Biochemist: This site on the chromosomal replication initiator protein mixes greasy helical surfaces with charged side chains and loops. How does a nanobody cover the first without stranding the charges away from water?

The target sequence is: MLMTYSQTEQYMWADRILNAVCSVGGVTFIQLVSETKTVKTNVLRGLYCVLTRDYSVHPERAALLISRTRQNVINQTRRYWQYLQVKDKVIVNLYNEIKELLKQYDNEKRL

The starting nanobody is: EVQLVESGGGVVQPGGSLRLSCVASRIIFGISYMAWYRQTPGNQRDWLATIFMAGITDYADSVKGRFTVSRDNAKNTVYLQMNSLRPEDTALYYCRDGSFGYWGQGTLVTVSS

Predicted structure:
């Protein structure tokens, strides 16, 4: 089960991650997927990208949910992973808050 | 916290159709994926269908081809179109959100002659 990543499982995790990012970040889905470019939305969108990789969501599927290209997701994942590695305080705190919320979500695979 | 309310249940004859609605309220940041379940007395809730934000759907074999799930994001509403209804579809129908797994109160569907 966990060794097989179906398309539906990938969309499940992408949807959950997007919801958690919006909830922790205090922004709407529309704000996050639009062309709005604030420091806050850029960081949140970048952390969405990192987390989708963490949950083995293919970049093309992750990109669909935020109306971005596959390459943008790859680039943002690389960029924000680097911020996590150098322990950027704001980014690490947000990342950890989002992960904690995701752990509280229901474990049932087929909601 | 999300609040879910199902509606559209009723009594229909075999072969009939019904359309259920699930309205989500208390939404600030948008709804995640949503699922439909049904339950008969004394049994666990059975998963029927899921719809994701990207519009991808998945169905249990028992309803595939007869039930269609859809969503209207502007109304924060998910629908279950049920066609070719059978007596065994008689149940209390619930929607459930994909994040914390909150349930609605359910809407009763009765399929009988």
């Amino acid at each position: 089960m966990l060794m097989t990543y179906s398309q539906t499982e990938q969309y499940m995790w992408a949807d959950r991650i997007l919801n958690a990012v919006c909830s922790v970040g205090g922004v709407t889905f529309i704000q996050l997927v639009s062309e709005t470019k604030t420091v806050k939305t850029n960081v949140l969108r970048g952390l969405y990208c990192v987390l989708t990789r963490d949950y083995s969501v293919h970049p093309e599927r992750a990109a669909l949910l935020i109306s971005r290209t596959r390459q943008n997701v790859i680039n943002q994942t690389r960029r924000y992973w680097q911020y996590l590695q150098v322990k950027d305080k704001v980014i690490v705190n947000l990342y950890n808050e989002i992960k904690e919320l995701l752990k509280q979500y229901d474990n049932e695979k087929r909601l | 916290e999300v609040q879910l309310v199902e509606s559209g249940g009723g009594v229909v004859q075999p072969g009939g159709s019904l359309r259920l609605s699930c309205v989500a309220s208390r939404i600030i940041f948008g709804i995640s994926y949503m699922a439909w379940y049904r339950q008969t007395p004394g049994n666990q809730r059975d998963w029927l269908a899921t719809i994701f934000m990207a519009g991808i759907t998945d169905y249990a074999d028992s309803v595939k081809g007869r039930f269609t799930v859809s969503r209207d994001n502007a109304k924060n509403t998910v629908y279950l179109q049920m066609n070719s209804l059978r007596p065994e579809d008689t149940a209390l129908y619930y929607c459930r959100d994909g994040s914390f797994g909150y349930w609605g109160q359910g809407t009763l569907v009765t399929v009988s002659s």

Structural biologist: We can ask that of each mutant, comparing it with the parent sequence, the best design so far. All structures and outcomes here are inferred from predictions, not measured. Edits are always in the binder, and numbering runs sequentially along each chain.

Biochemist: What happens with p.Phe29Tyr and p.Phe52Trp together?

Structural biologist: The mutant ranks far worse. Binder Phe29, in CDR1, originally lies against target Cys22, Ser23, Gly26 and Val27, while Phe52, in CDR2, covers target Thr8, Tyr11, Met12 and Asp15. With both rings enlarged, no reliable pose emerges, and the pair cannot tell us which is responsible.

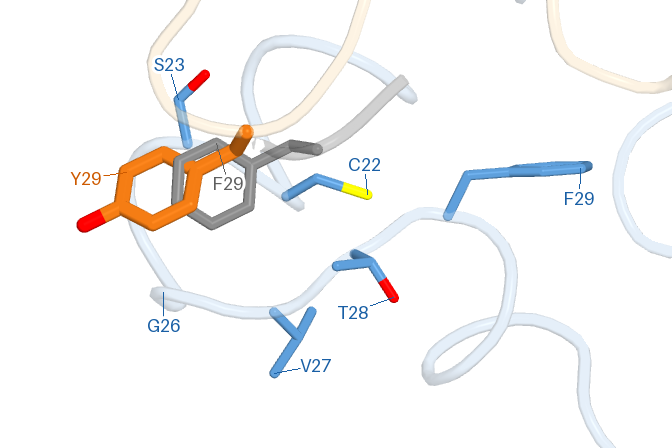
Close-up of p.Phe29Tyr by target Cys22, Ser23 and Val27, with the old side chain gray, the new one orange and target residues blue. Only one of the repeated predictions is pictured each time, with dashes for its possible hydrogen bonds; the text follows the consensus of the predictions, so the two can differ.

Biochemist: And p.Gly30Gln, in CDR1?

Structural biologist: It is strongly disfavored by the calculation. Gly30 only grazes target Asn19, yet glutamine leaves the binding mode uncertain. The loop may need glycine's flexibility or small size.

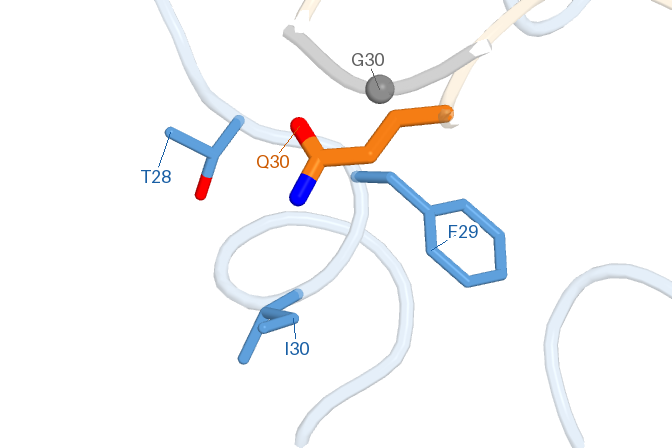
The p.Gly30Gln mutant laid onto the parent's pose, near target Thr28, Phe29 and Ile30.

Biochemist: What about p.Gly101Arg, in CDR3?

Structural biologist: That ranks lower. Gly101 has no steady contact, and arginine merely brushes target Gln104. The pose shifts, costing binder Arg96 its salt bridge to target Glu108, Gly98 its backbone hydrogen bond to target Arg16, and Tyr37 its packing against target Leu111.

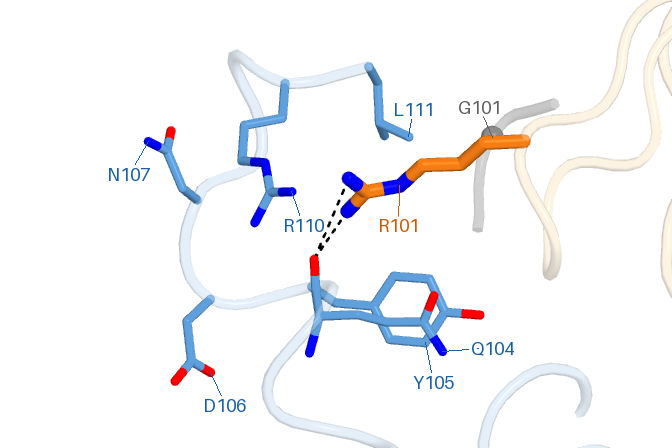
Close-up of p.Gly101Arg near target Gln104, Tyr105 and Asp106.

Biochemist: How do p.Arg96Gln and p.Phe100Trp fare, both in CDR3?

Structural biologist: Together they are computed to be highly unfavorable, with no dependable pose. Glutamine lacks the charge that pairs with target Glu108, and tryptophan is bulkier than the ring resting on target Leu101, Gln104 and Tyr105. Either could matter.

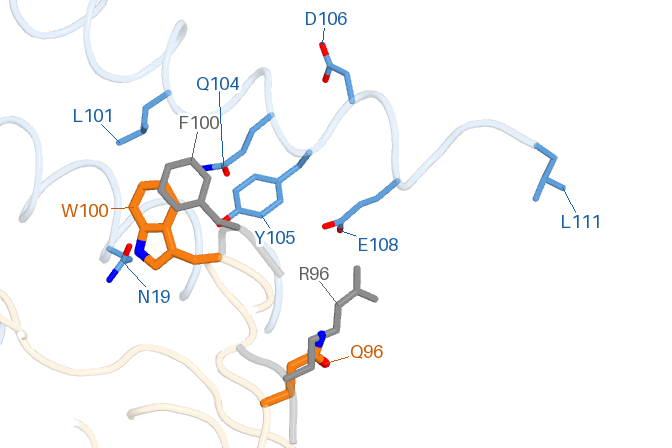
Close-up of p.Arg96Gln and p.Phe100Trp with target Tyr105, Glu108 and Leu111.

Biochemist: And p.Gly98Glu, in the same loop?

Structural biologist: It ranks much lower. Gly98 hydrogen-bonds to target Arg16 through its backbone, and the mutant cannot be placed with confidence. Although an acid might seem to suit arginine, this close approach may leave no room for one.

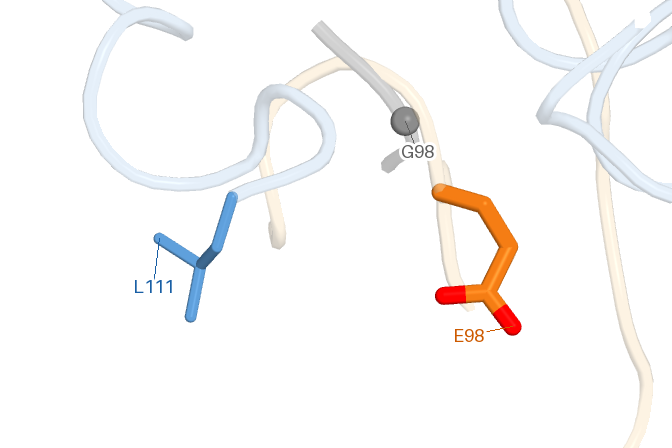
Close-up of p.Gly98Glu with target Leu111.

Biochemist: What comes of p.Gly30Ser with p.Ile31Leu?

Structural biologist: The calculation heavily disfavors the pair, and the pose is unresolved. Gly30 hardly meets the target and Ile31 has no consistent partner, so contacts do not explain it. CDR1's shape may be affected.

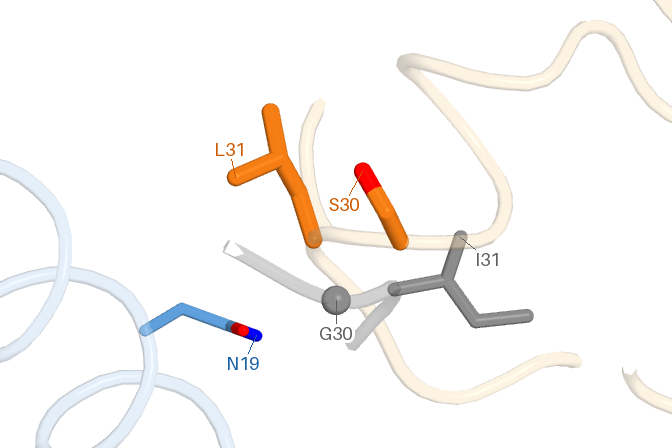
Close-up of p.Gly30Ser and p.Ile31Leu near target Asn19.

Biochemist: What about p.Phe29Tyr with p.Tyr33Phe, both in CDR1?

Structural biologist: This mutant ranks better and becomes the parent sequence. Tyr29 keeps the old ring's packing and its backbone hydrogen bond with the target's own Phe29. Phe33 still covers target Met12, Asp15, Arg16 and Leu111, though binder Arg96 loses its salt bridge. One hydroxyl is added and another removed, and the contacts do not reveal which helps.

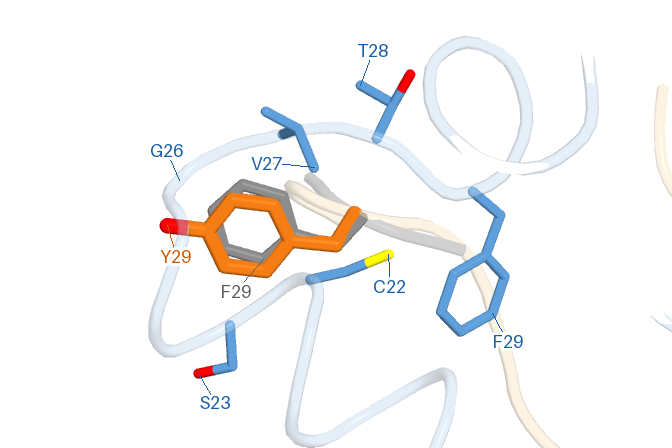
Close-up of p.Phe29Tyr by target Cys22, Ser23, Gly26 and Val27.

Biochemist: And p.Phe100Tyr?

Structural biologist: It ranks worse. The ring keeps target Tyr105 but leaves Leu101 and Gln104, while binder Tyr37 gains a hydrogen bond to the backbone of target Leu111. The added hydroxyl perhaps sits poorly in this partly nonpolar patch.

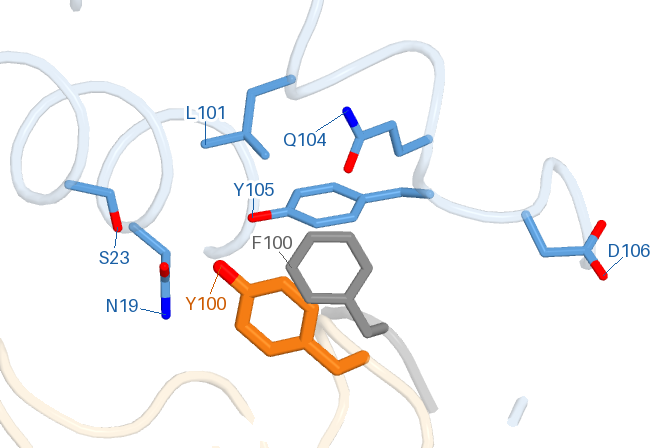
Close-up of p.Phe100Tyr with target Leu101, Gln104 and Tyr105.

Biochemist: What does p.Ser99Gln do in CDR3?

Structural biologist: It ranks about level, so the parent sequence stays. Serine's hydrogen bond to target Asn19 gives way to packing there and a hydrogen bond to target Tyr105. The backbone bond with target Asp106 persists and binder Arg96 regains its salt bridge, apparently an even trade.

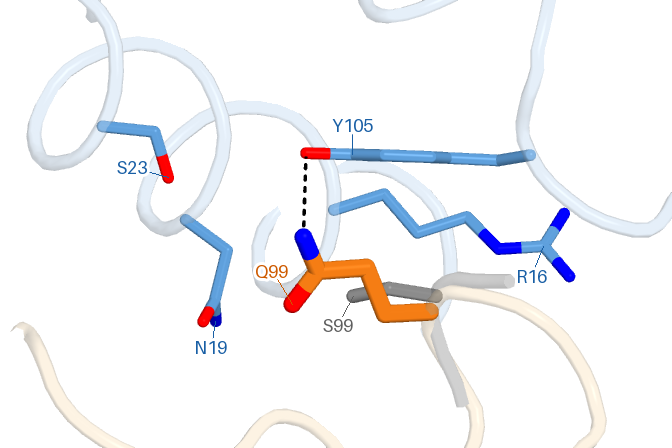
Close-up of p.Ser99Gln with target Asn19 and Tyr105.

Biochemist: And p.Phe52Trp alone?

Structural biologist: It is computed to be very unfavorable. Tryptophan retains target Tyr11, Met12 and Asp15 but loses Thr8. Despite new hydrogen bonds from binder Ser32 and Phe33 to target Asp15, Tyr29 loses its backbone bond with target Phe29. The larger ring seems to unseat CDR1, and could account for the first mutant's result.

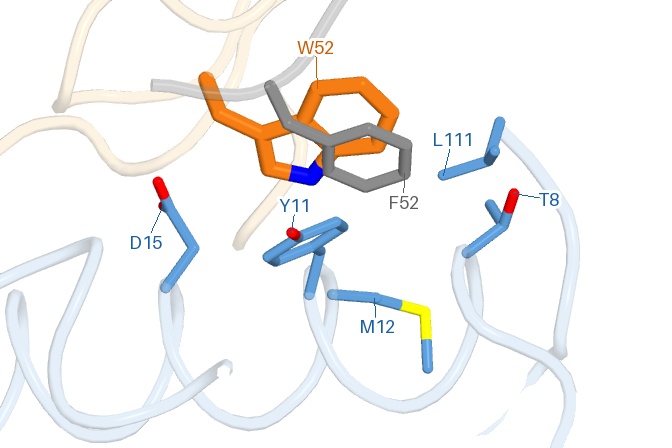
Close-up of p.Phe52Trp with target Thr8, Tyr11, Met12 and Asp15.

Biochemist: How about p.Ser99Asn?

Structural biologist: The calculation favors it, and it joins the parent sequence. Asparagine gives up the hydrogen bond to target Asn19 but keeps the Tyr105 packing and Asp106 backbone bond. Binder Arg96 now packs against target Glu108 and forms the salt bridge. Glutamine also restores that bridge, so asparagine's shorter reach may matter too.

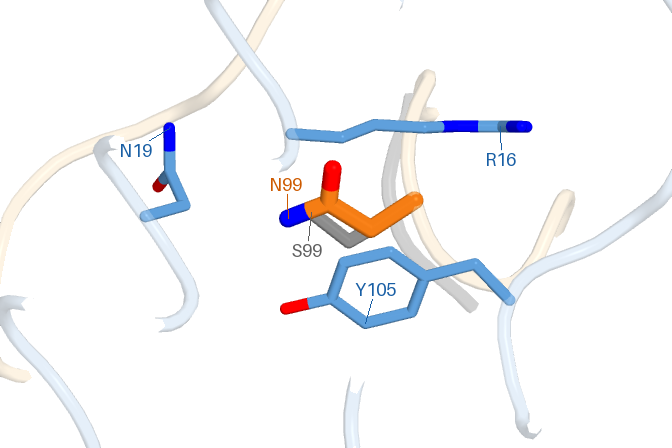
Close-up of p.Ser99Asn with target Arg16, Asn19 and Tyr105.

Biochemist: What if we revert with p.Phe33Tyr and p.Asn99Ser?

Structural biologist: The mutant ranks lower. Tyr33 hydrogen-bonds to target Arg16 and Ser99 to target Asn19, but binder Thr50 loses its bond to the backbone of target Arg110, and Arg96 stops packing against target Glu108 and Leu111. Undoing Asn99 could suffice, leaving Phe33's contribution uncertain.

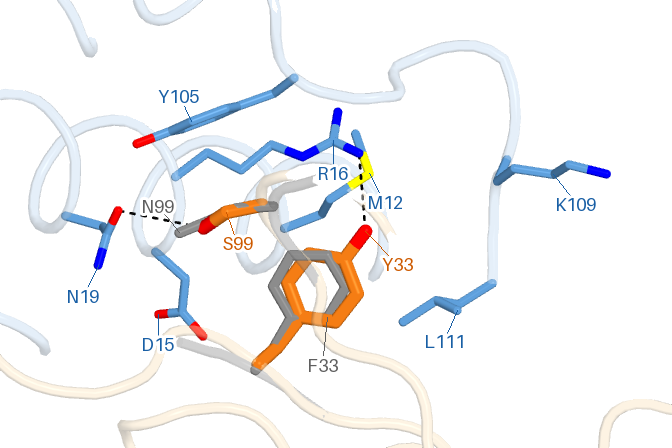
Close-up of p.Phe33Tyr and p.Asn99Ser with target Arg16, Asn19 and Tyr105.

Biochemist: And p.Phe52Met with p.Gly98Asp?

Structural biologist: They rank far worse, yielding no trustworthy pose. Methionine removes the flat ring against the target's first helix, and aspartate puts an acid where glycine approaches target Arg16. That echoes glutamate at 98, but neither edit is isolated.

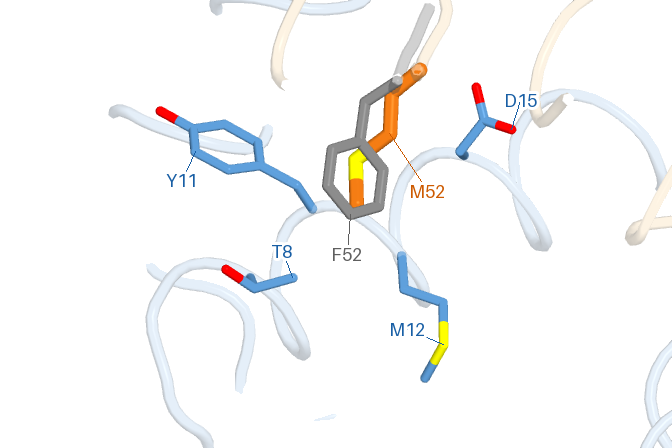
Close-up of p.Phe52Met with target Thr8, Tyr11, Met12 and Asp15.

Biochemist: What about p.Gly30Ser with p.Phe100Leu?

Structural biologist: The combination is computed to be unfavorable. Leucine keeps phenylalanine's contacts with target Gln104 and Tyr105, and Ser30 adds hydrogen bonds to target Asn19 and Phe29. However, binder Tyr29 loses its backbone bond, and Ala35 and Thr50 lose contacts with the target's tail. The new bonds apparently do not compensate.

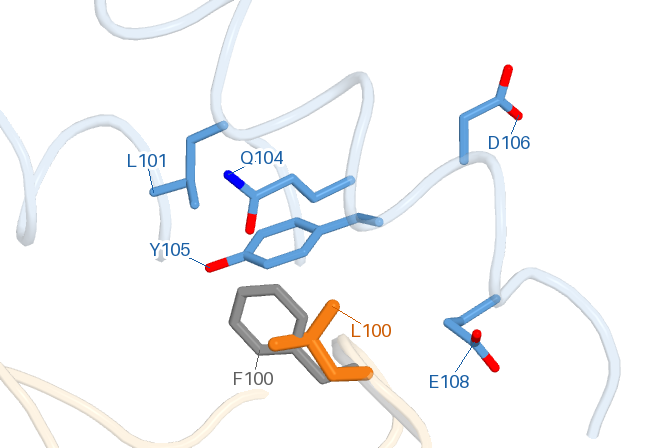
Close-up of p.Phe100Leu with target Leu101, Gln104 and Tyr105.

Biochemist: And p.Ile56Val with p.Phe100Val?

Structural biologist: This pair is disfavored. Val56, in CDR2, still meets target Tyr11, whereas Val100 leaves target Gln104 and scarcely reaches Tyr105. Binder Arg96 also loses packing against target Glu108. Valine looks too short at 100, though either edit could contribute.

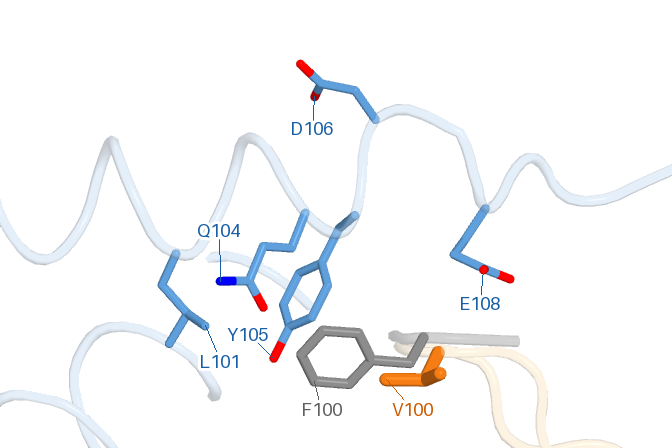
Close-up of p.Phe100Val with target Gln104 and Tyr105.

Biochemist: How does p.Phe52Arg fare?

Structural biologist: It ranks much worse, and no convincing pose remains. Target Asp15 is nearby, but a flexible, charged chain probably cannot replace a ring fitted against target Tyr11 and Met12.

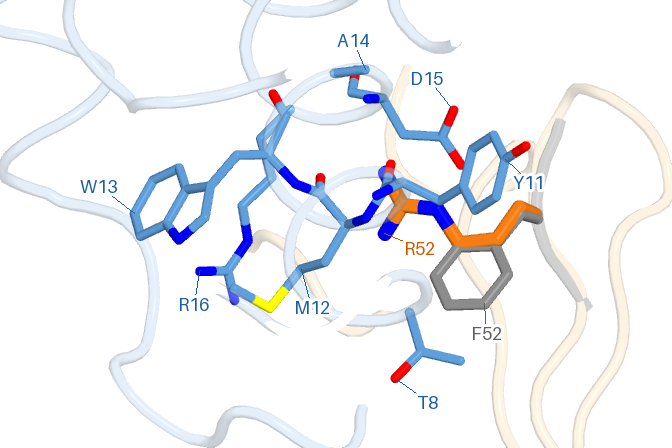
The p.Phe52Arg mutant laid onto the parent's pose, by target Tyr11, Met12 and Asp15.

Biochemist: And p.Ile31Asp?

Structural biologist: The calculation strongly disfavors it. Isoleucine only skims target Asn19, and aspartate skims target Asp15 as well, bringing like charges together. Binder Tyr29 and Thr50 lose their bonds to the target backbone, and CDR2 contacts rearrange. Repulsion or an altered loop shape could be responsible.

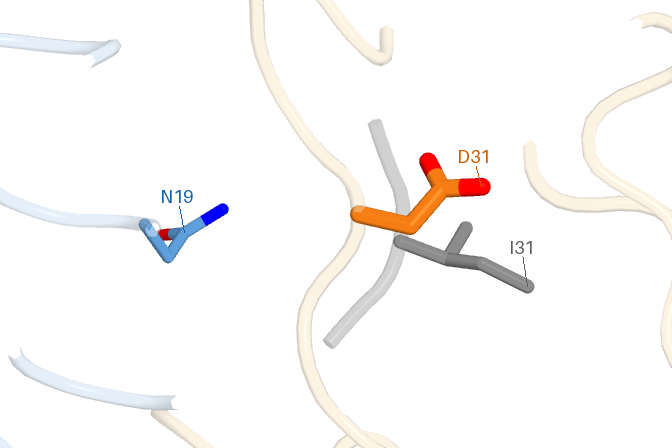
Close-up of p.Ile31Asp near target Asn19.

Biochemist: Which design comes out best overall?

Structural biologist: The one carrying p.Phe29Tyr, p.Tyr33Phe and p.Ser99Asn. It ranks far higher than the start, with a moderately confident predicted interface, though whether it really binds is unknown.

Its sequence is: EVQLVESGGGVVQPGGSLRLSCVASRIIYGISFMAWYRQTPGNQRDWLATIFMAGITDYADSVKGRFTVSRDNAKNTVYLQMNSLRPEDTALYYCRDGNFGYWGQGTLVTVSS

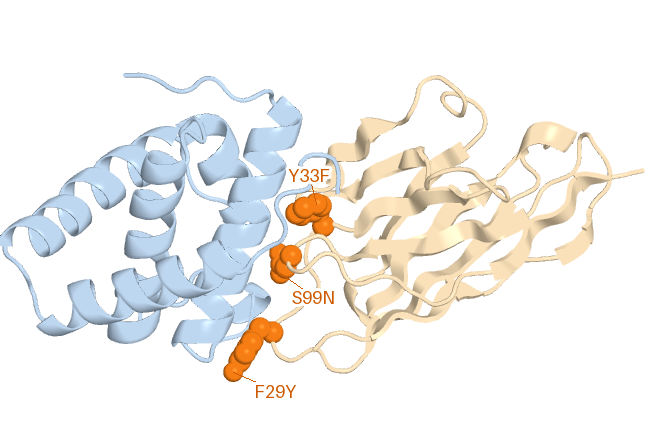
The final complex, with the target pale blue, the binder pale orange and side chains that differ from the start as orange spheres.

Biochemist: So what does this target want from a binder?

Structural biologist: The predictions favor well-fitted aromatic rings: Phe52 against target Tyr11 and Met12, Phe100 against target Gln104 and Tyr105, and the jointly introduced Tyr29 and Phe33, by target Cys22 and Met12 respectively. They prefer asparagine at binder position 99, with Arg96 retained opposite target Asp106 and Glu108. Backbone hydrogen bonds from binder Tyr29, Gly98 and Asn99 complete the fit.

They argue for keeping binder glycines 30, 98 and 101, and against extra bulk or charge at 52, a hydroxyl at 100 and an acid at 31. Here a new hydrogen bond seems worth little if existing contacts are disturbed to make it.